# Side chains at the interface of a minibinder and a WXG100 protein

The target is a WXG100 family type VII secretion target from Prevotellaceae, or possibly one domain of it. Its site is a long helical surface of aliphatic, aromatic and polar side chains, with a short intervening loop.

Target sequence: MKQIKHLLDEMHQYVQAFNRNNQVLKDNWQDKKSEHFSDTCITIVNNTCQEYMQTVEQVQVGINSSLEQLKSMEQELNKELTAPTWAFKG

Starting minibinder, 83 residues: NVLEKLKRLINRAKRRLRRGLETAIDFLYDNEDDPEIRRSGGAKALIQEAYFIVKLIDLIAELIKEEEEEVEEEEEEERRRRR

Predicted complex (target, then binder):
């Protein structure tokens, strides 16, 4: 299973390629339509990609925090028990 | 609650990025008759790159959803065990 960080790196690379190809198109297509495309589409893709990637990282932090909390609770229970722990739960 | 907020944030961000990419693709198709855009050849590459980004969005979102569901199931099982 690929790590989400690797997929985010790939996404960043494709967005950079998208932006480079937008610049190539803009250099060869110079009218009001080209200006509108560049101002609208480049801005939208860059802003929403930044938003998405930041959100994915926030979600990953939240998931990791929840897992760490569950691990901490389990470790604390194992430390406090003087009788067999939760072995019967299987 | 925190996990539910994170679910809403990622789904909203996903939809916004997909819509942005689709807007760019639609604009290129709507202007495909323009001689300058056809001569450039760049429109096809842009559409291809946007398509790959959409695929990555779907893959990332699926992986996150799977992780969220696993946390929720573990939390629910822990609550039931503590009753």
């Amino acid at each position: 299973m690929k790590q989400i960080k690797h997929l985010l790196d790939e996404m960043h690379q494709y967005v950079q390629a998208f932006n480079r190809n937008n610049q190539v198109l803009k250099d060869n297509w110079q009218d009001k339509k080209s200006e509108h495309f560049s101002d609208t589409c480049i801005t939208i893709v860059n802003n929403t990609c930044q938003e998405y990637m930041q959100t994915v990282e926030q979600v990953q932090v939240g998931i990791n925090s929840s897992l760490e909390q569950l691990k901490s609770m389990e470790q604390e229970l194992n430390k406090e028990l003087t009788a067999p722990t939760w072995a019967f739960k299987g | 609650n925190v996990l539910e907020k994170l679910k809403r944030l990622i789904n909203r961000a996903k939809r916004r990025l997909r819509r942005g990419l689709e807007t760019a693709i639609d604009f290129l198709y709507d202007n495909e008759d323009d001689p300058e855009i056809r001569r450039s050849g760049g429109a096809k590459a842009l559409i291809q790159e946007a398509y790959f980004i959409v695929k990555l969005i779907d893959l990332i979102a699926e992986l996150i959803k799977e992780e969220e569901e696993e946390v929720e199931e573990e939390e629910e099982e822990e609550r039931r065990r503590r009753r």

All structures and binding effects here are model predictions, and experiments might show something different. Each mutant is compared with the template, the best design so far. Substitutions are always in the binder, and target residues are labelled as such.

## 1. Position 16

Problem: What does isoleucine in place of Arg16 do in helix 1?

Solution: Predicted affinity falls. Arginine forms a salt bridge with target Glu51, whereas isoleucine rests against target Thr48. This packing probably cannot make up for the lost charge pair.

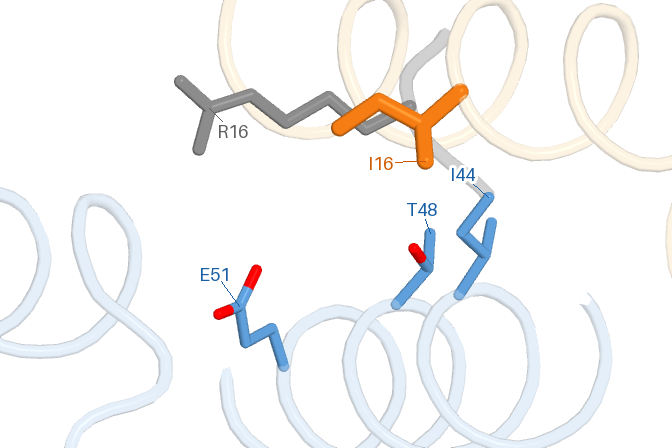
Isoleucine (orange) in place of Arg16 (gray), with target Ile44, Thr48 and Glu51 (blue). Only one of the repeated predictions is pictured each time, with dashes for its possible hydrogen bonds; the text counts only contacts that most of the models share.

## 2. Positions 40, 49 and 82

Problem: What follows from isoleucine in place of loop residue Ser40, with methionine in place of Glu49 and leucine in place of Arg82 in helix 3?

Solution: Predicted binding is greatly reduced. In the template, Ser40 meets target Leu25, Glu49 hydrogen-bonds to target Asn21 and the Phe18 backbone, and Arg82 makes little contact. The mutant cannot be placed reliably, so the cause remains unclear.

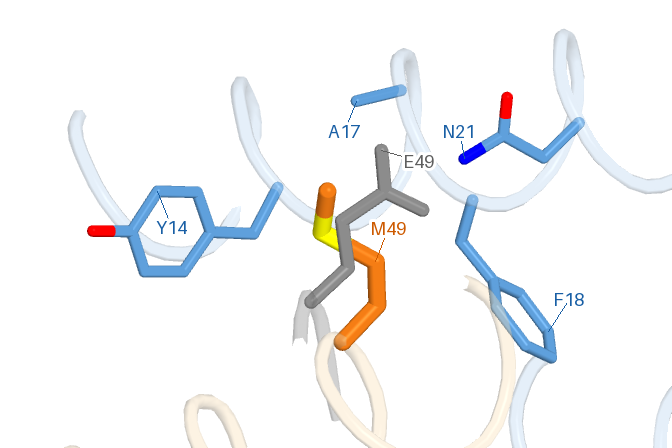
Methionine in place of Glu49, with target Tyr14, Ala17, Phe18 and Asn21.

## 3. Position 64

Problem: How does leucine in place of Ile64 fare in helix 3?

Solution: The mutant is predicted to bind more tightly and becomes the template. The side chain keeps target Val56 and trades target Val59 for Ile4, while binder Leu59 gains target Leu7. Leucine branches farther from the backbone and generally suits helices better, which may help in this aliphatic patch.

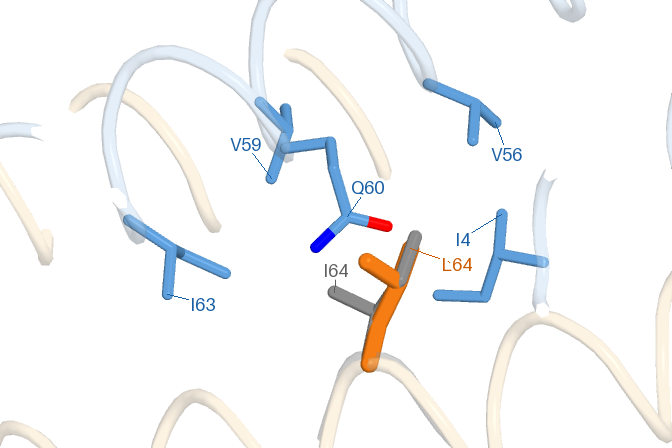
Leucine in place of Ile64, with target Ile4, Val56, Val59, Gln60 and Ile63.

## 4. Positions 27, 57 and 67

Problem: What happens with tyrosine in place of Phe27 in helix 1, plus alanine in place of Ile57 and glutamine in place of Glu67 in helix 3?

Solution: Predicted affinity rises, and all three carry forward. Tyr27 keeps the ring's contacts, including target Trp29 and Phe37, and adds a hydrogen bond to the target's Lys33 backbone. Ala57 still touches target Tyr52 and gains a backbone hydrogen bond to it. Gln67, like glutamate, bonds to target Gln60. The added bonds may help, but no substitution is tested alone.

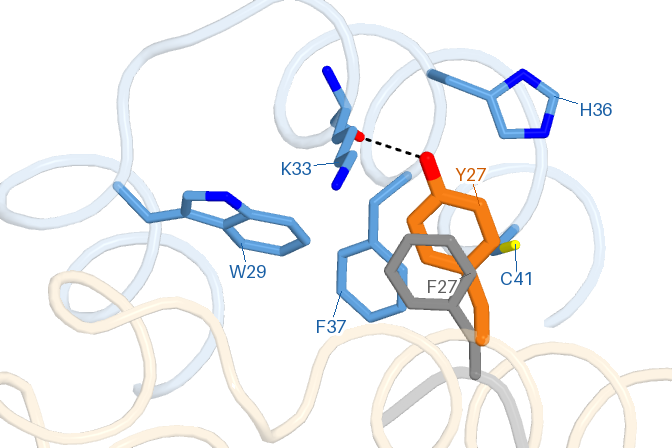
Tyrosine in place of Phe27, with target Trp29, Lys33, His36, Phe37 and Cys41.

## 5. Positions 27, 49 and 67

Problem: What comes of phenylalanine in place of Tyr27, aspartate in place of Glu49 and glutamate in place of Gln67?

Solution: Predicted binding is essentially unchanged, and the template stays. The bond to target Lys33 disappears, as does that to target Gln60, while the shorter Asp49 preserves glutamate's contacts. Neither lost bond seems essential.

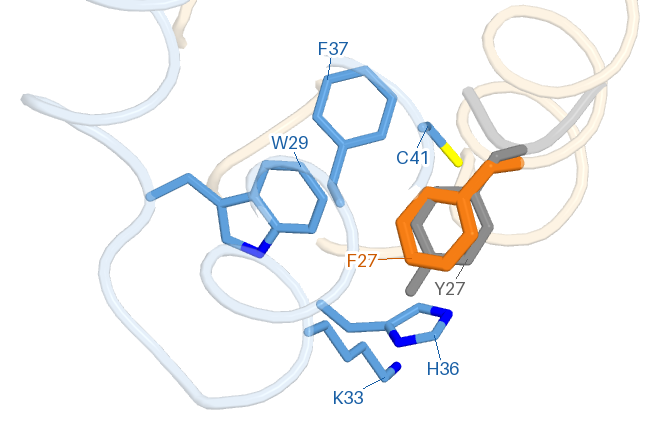
Phenylalanine in place of Tyr27, with target Trp29, Lys33, His36, Phe37 and Cys41.

## 6. Position 37

Problem: What is the effect of valine in place of Ile37 in helix 2?

Solution: It is expected to enhance affinity, and it joins the template. Both side chains lie against target Trp29. Elsewhere, binder Glu36 gains target Asn28, and binder Ile60 and Ala61 engage target Tyr52, although a hydrogen bond and a salt bridge are lost. The smaller residue may let the binder settle differently.

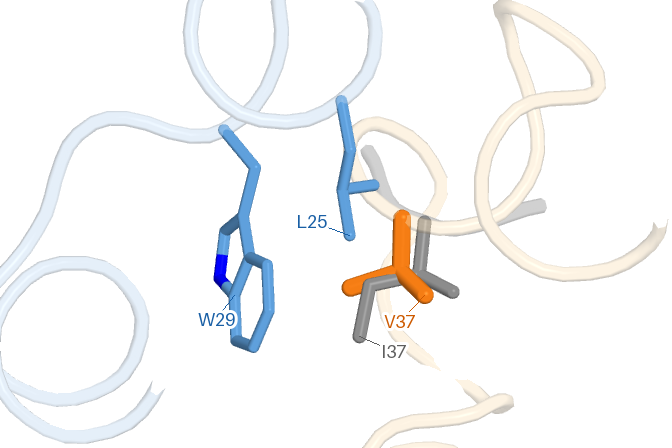
Valine in place of Ile37, with target Leu25 and Trp29.

## 7. Position 36

Problem: How does asparagine in place of Glu36 fare in helix 2?

Solution: It is predicted to be neutral. Asparagine keeps contact with target Asn28 and Trp29 and removes a negative charge near target Asp31, suggesting that this repulsion costs little.

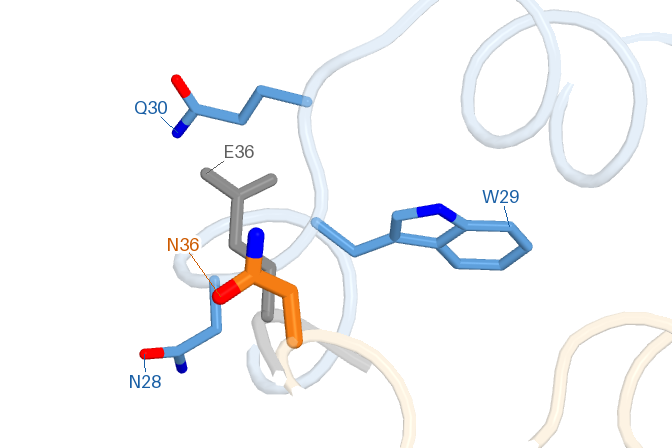
Asparagine in place of Glu36, with target Asn28, Trp29 and Gln30.

## 8. Position 68

Problem: What does isoleucine in place of Glu68 do in helix 3?

Solution: Predicted affinity holds steady. Either residue leans on target Ile63, so glutamate's methylene groups may already supply enough nonpolar surface.

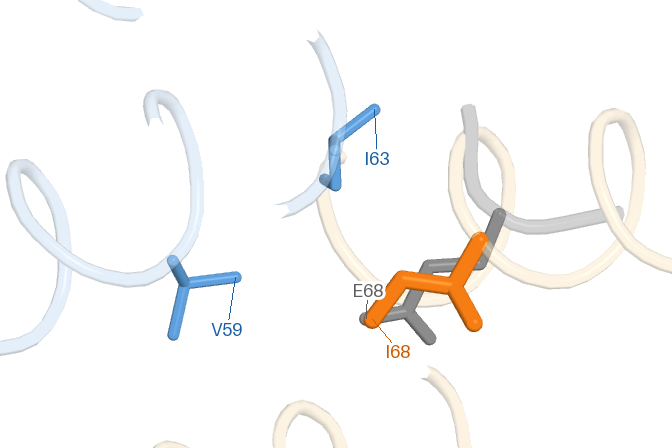
Isoleucine in place of Glu68, with target Val59 and Ile63.

## 9. Positions 10, 40 and 75

Problem: What results from glycine in place of Ile10, isoleucine in place of Ser40 and alanine in place of Glu75?

Solution: This mutant is predicted to bind more weakly. In helix 1, Ile10 covers target Tyr52, Thr55 and Val56, a patch glycine hardly reaches. Ile40 adds target Leu25, nearby binder Glu36 loses its packing, and Ala75 keeps target Leu70. Glycine's missing bulk and poor helix propensity are plausible causes, but Ile40 also appears in mutant 2 and may contribute.

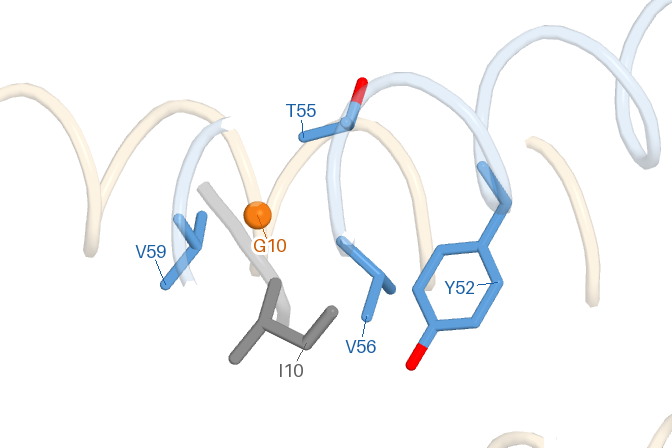
Glycine in place of Ile10, with target Tyr52, Thr55, Val56 and Val59.

## 10. Position 49

Problem: What happens with histidine in place of Glu49?

Solution: Predicted binding is about the same. Histidine stays against target Tyr14, Ala17 and Phe18 without glutamate's hydrogen bonds, which therefore appear dispensable.

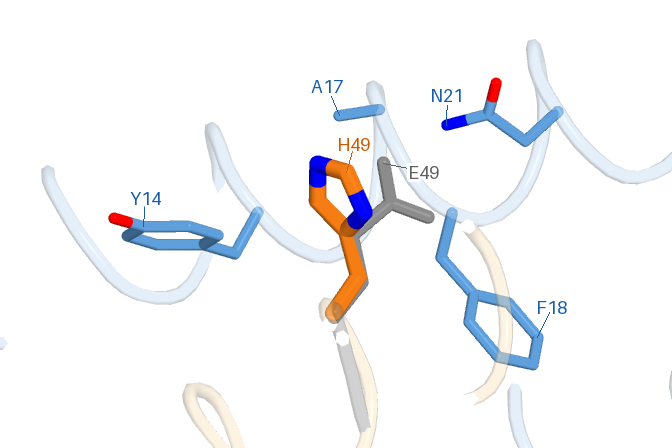
Histidine in place of Glu49, with target Tyr14, Ala17, Phe18 and Asn21.

## 11. Position 56

Problem: What follows from asparagine in place of Leu56 in helix 3?

Solution: The substitution is predicted to be neutral. Packing against target Glu10, Met11 and Tyr14 gives way to hydrogen bonds with target Glu10 and the Leu7 backbone, which may compensate.

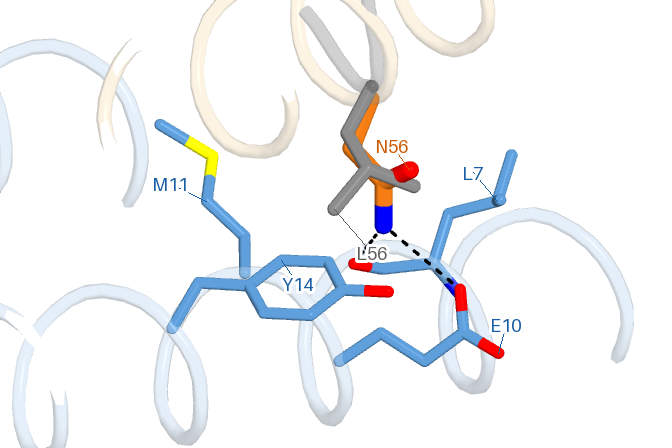
Asparagine in place of Leu56, with target Leu7, Glu10, Met11 and Tyr14.

## 12. Positions 21, 27 and 46

Problem: How do alanine in place of Leu21, phenylalanine in place of Tyr27 and methionine in place of Leu46 fare together?

Solution: Predicted affinity hardly moves. Ala21 loses target Phe18 and only grazes target Val45, Phe27 gives up the hydroxyl's bond, and flexible Met46 retains leucine's partners. New contacts, such as binder Val37 with target Leu25, may offset the losses.

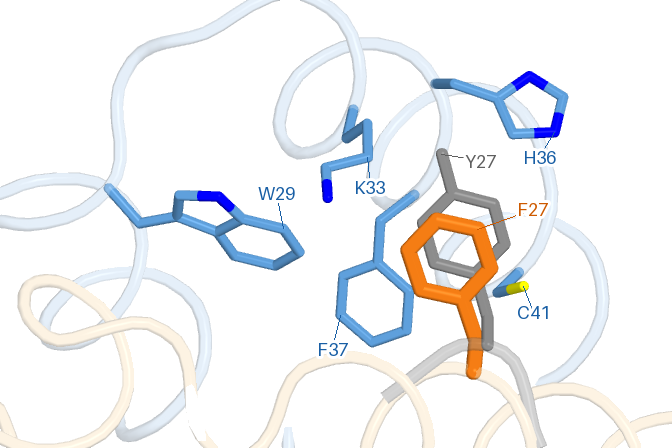
Phenylalanine in place of Tyr27, with target Trp29, Lys33, His36, Phe37 and Cys41.

## 13. Position 78

Problem: What does glutamine in place of Glu78 do late in helix 3?

Solution: Predicted binding is unchanged. Glutamate skims the surface, while glutamine rests on target Leu70 and hydrogen-bonds to its backbone. Closer contact at this edge apparently adds little.

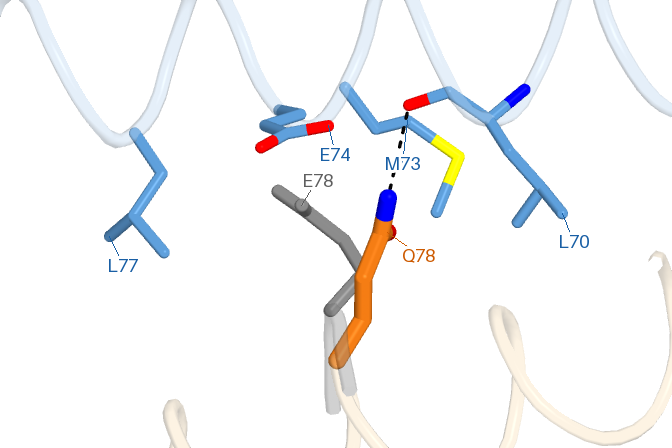
Glutamine in place of Glu78, with target Leu70, Met73, Glu74 and Leu77.

## 14. Positions 12, 24 and 37

Problem: What comes of tyrosine in place of Arg12 and phenylalanine in place of Ala24 in helix 1, with serine in place of Val37?

Solution: The combination is expected to reduce affinity sharply. Position 12 has little contact either way, and Ser37 still meets target Trp29. Ala24 sits against target Phe37, but Phe24 reaches target Phe18 and Cys41 instead, and binder Tyr27 loses target Lys33. The large ring may crowd this aromatic patch, though polar Ser37 or Tyr12 could share responsibility.

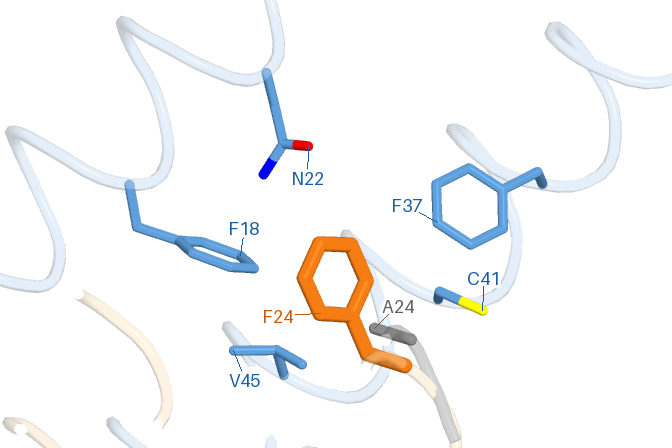
Phenylalanine in place of Ala24, with target Phe18, Asn22, Phe37, Cys41 and Val45.

## 15. Position 36

Problem: What is the effect of arginine in place of Glu36?

Solution: It is predicted to be neutral. Repulsion from target Asp31 becomes a salt bridge, with packing preserved. Water may screen charges beside this target loop, which would also fit the asparagine result.

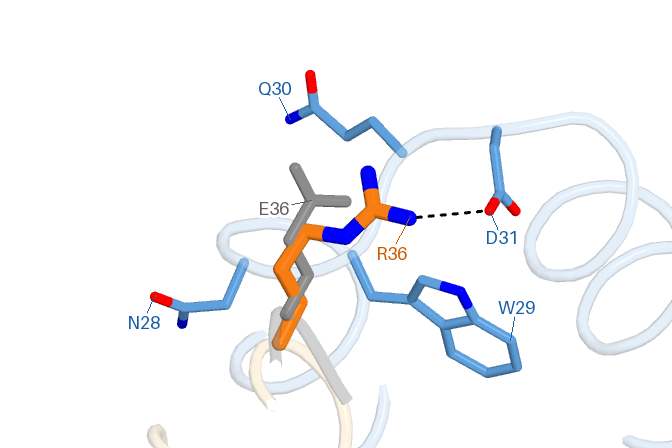
Arginine in place of Glu36, with target Asn28, Trp29, Gln30 and Asp31.

## 16. Positions 12, 46 and 68

Problem: What results from lysine in place of Arg12, asparagine in place of Leu46 and isoleucine in place of Glu68?

Solution: Predicted affinity stays level. Lys12 has no stable partner, and Ile68 keeps target Ile63. In helix 3, Asn46 loses target Phe37 but hydrogen-bonds to target Asn22 and the Asn21 backbone, perhaps an even trade on this partly polar surface.

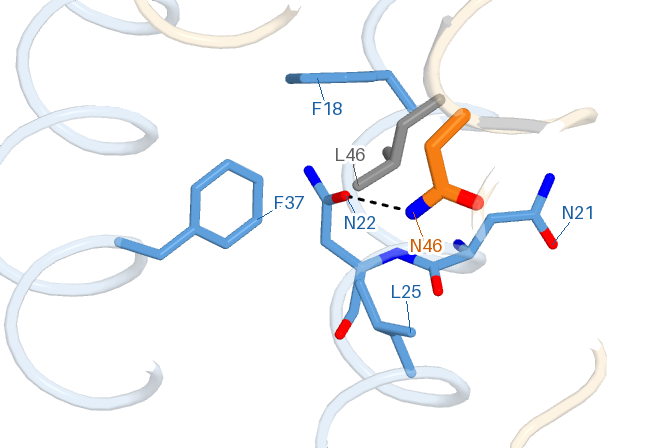
Asparagine in place of Leu46, with target Phe18, Asn21, Asn22, Leu25 and Phe37.

## 17. Position 64

Problem: How does valine in place of Leu64 fare?

Solution: Predicted binding is roughly unchanged. The shorter valine loses target Val56 and only brushes target Ile4 and Val59. Since it branches like isoleucine, neither packing nor helix preference fully explains leucine's earlier advantage.

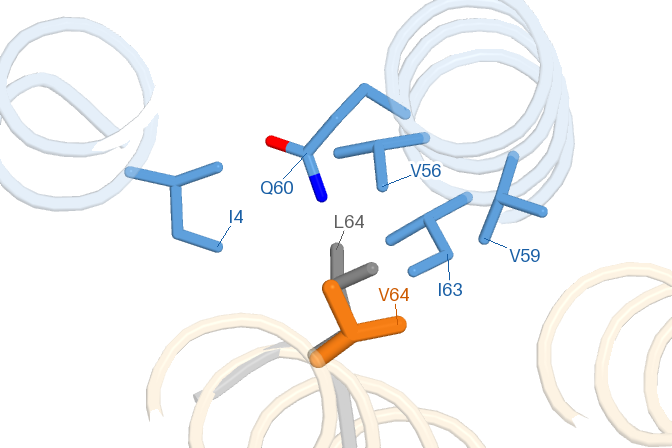
Valine in place of Leu64, with target Ile4, Val56, Val59, Gln60 and Ile63.

## 18. Position 40

Problem: What does asparagine in place of Ser40 do in the loop?

Solution: No real change in affinity is expected. Contact with target Asn28 loosens, suggesting that it contributes little.

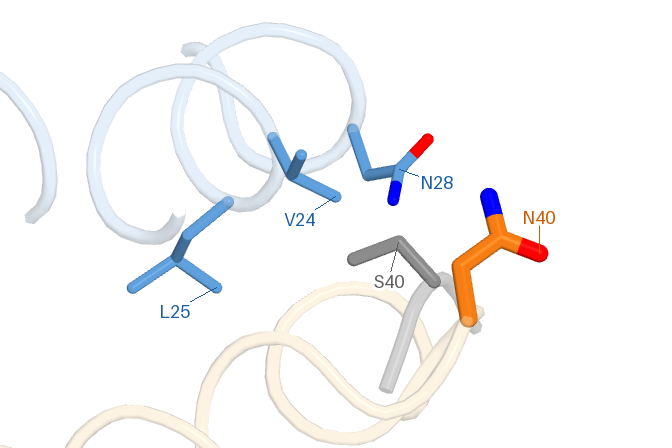
Asparagine in place of Ser40, with target Val24, Leu25 and Asn28.

## 19. Position 49

Problem: What happens with asparagine in place of Glu49?

Solution: The substitution is predicted to be neutral. The amide loses target Tyr14 but keeps the hydrogen bonds to target Asn21 and the Phe18 backbone, so negative charge seems unnecessary.

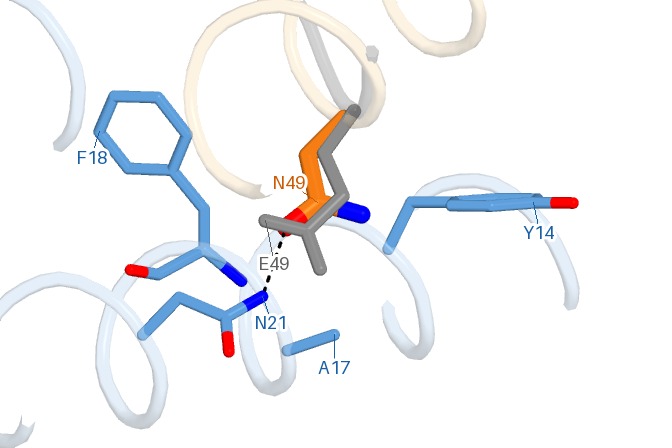
Asparagine in place of Glu49, with target Tyr14, Ala17, Phe18 and Asn21.

## What the target wants from a binder

The best design is mutant 6, which carries Tyr27, Val37, Ala57, Leu64 and Gln67. It is predicted to bind far more tightly than the start, with a confidently modelled interface.

Final sequence: NVLEKLKRLINRAKRRLRRGLETAIDYLYDNEDDPEVRRSGGAKALIQEAYFIVKLADLIAELLKEQEEEVEEEEEEERRRRR

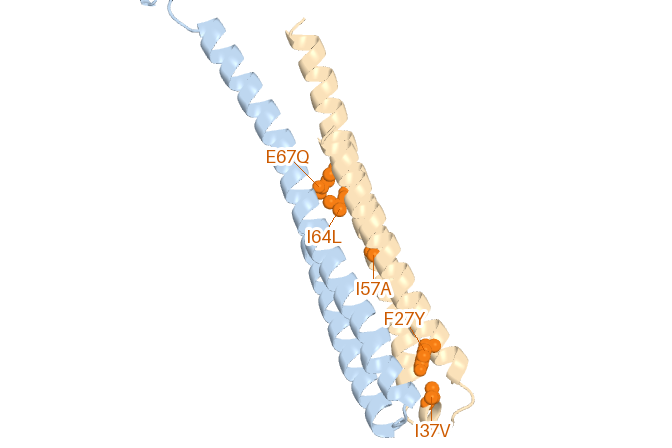
The final complex, with the target pale blue, the binder pale orange and side chains that differ from the start as orange spheres.

The predictions favor an extended, largely nonpolar interface. Binder Ile10, Leu17, Ala57 and Ile60 surround target Tyr52, while an aromatic ring at binder position 27 meets target Trp29 and Phe37. Valine at 37 and leucine at 64 are each preferred to isoleucine, though valine also serves at 64. Arginine at 16, paired with target Glu51, is likewise preferred to isoleucine.

Binder positions 36, 46, 56, 68 and 78 tolerate different chemistry without predicted gain, and 49 accepts several polar residues. The predictions argue against giving up the Arg16 salt bridge. Less certainly, because these substitutions come in groups, they disfavor glycine at 10, a bulky ring at 24, serine at 37, isoleucine at 40 and methionine at 49.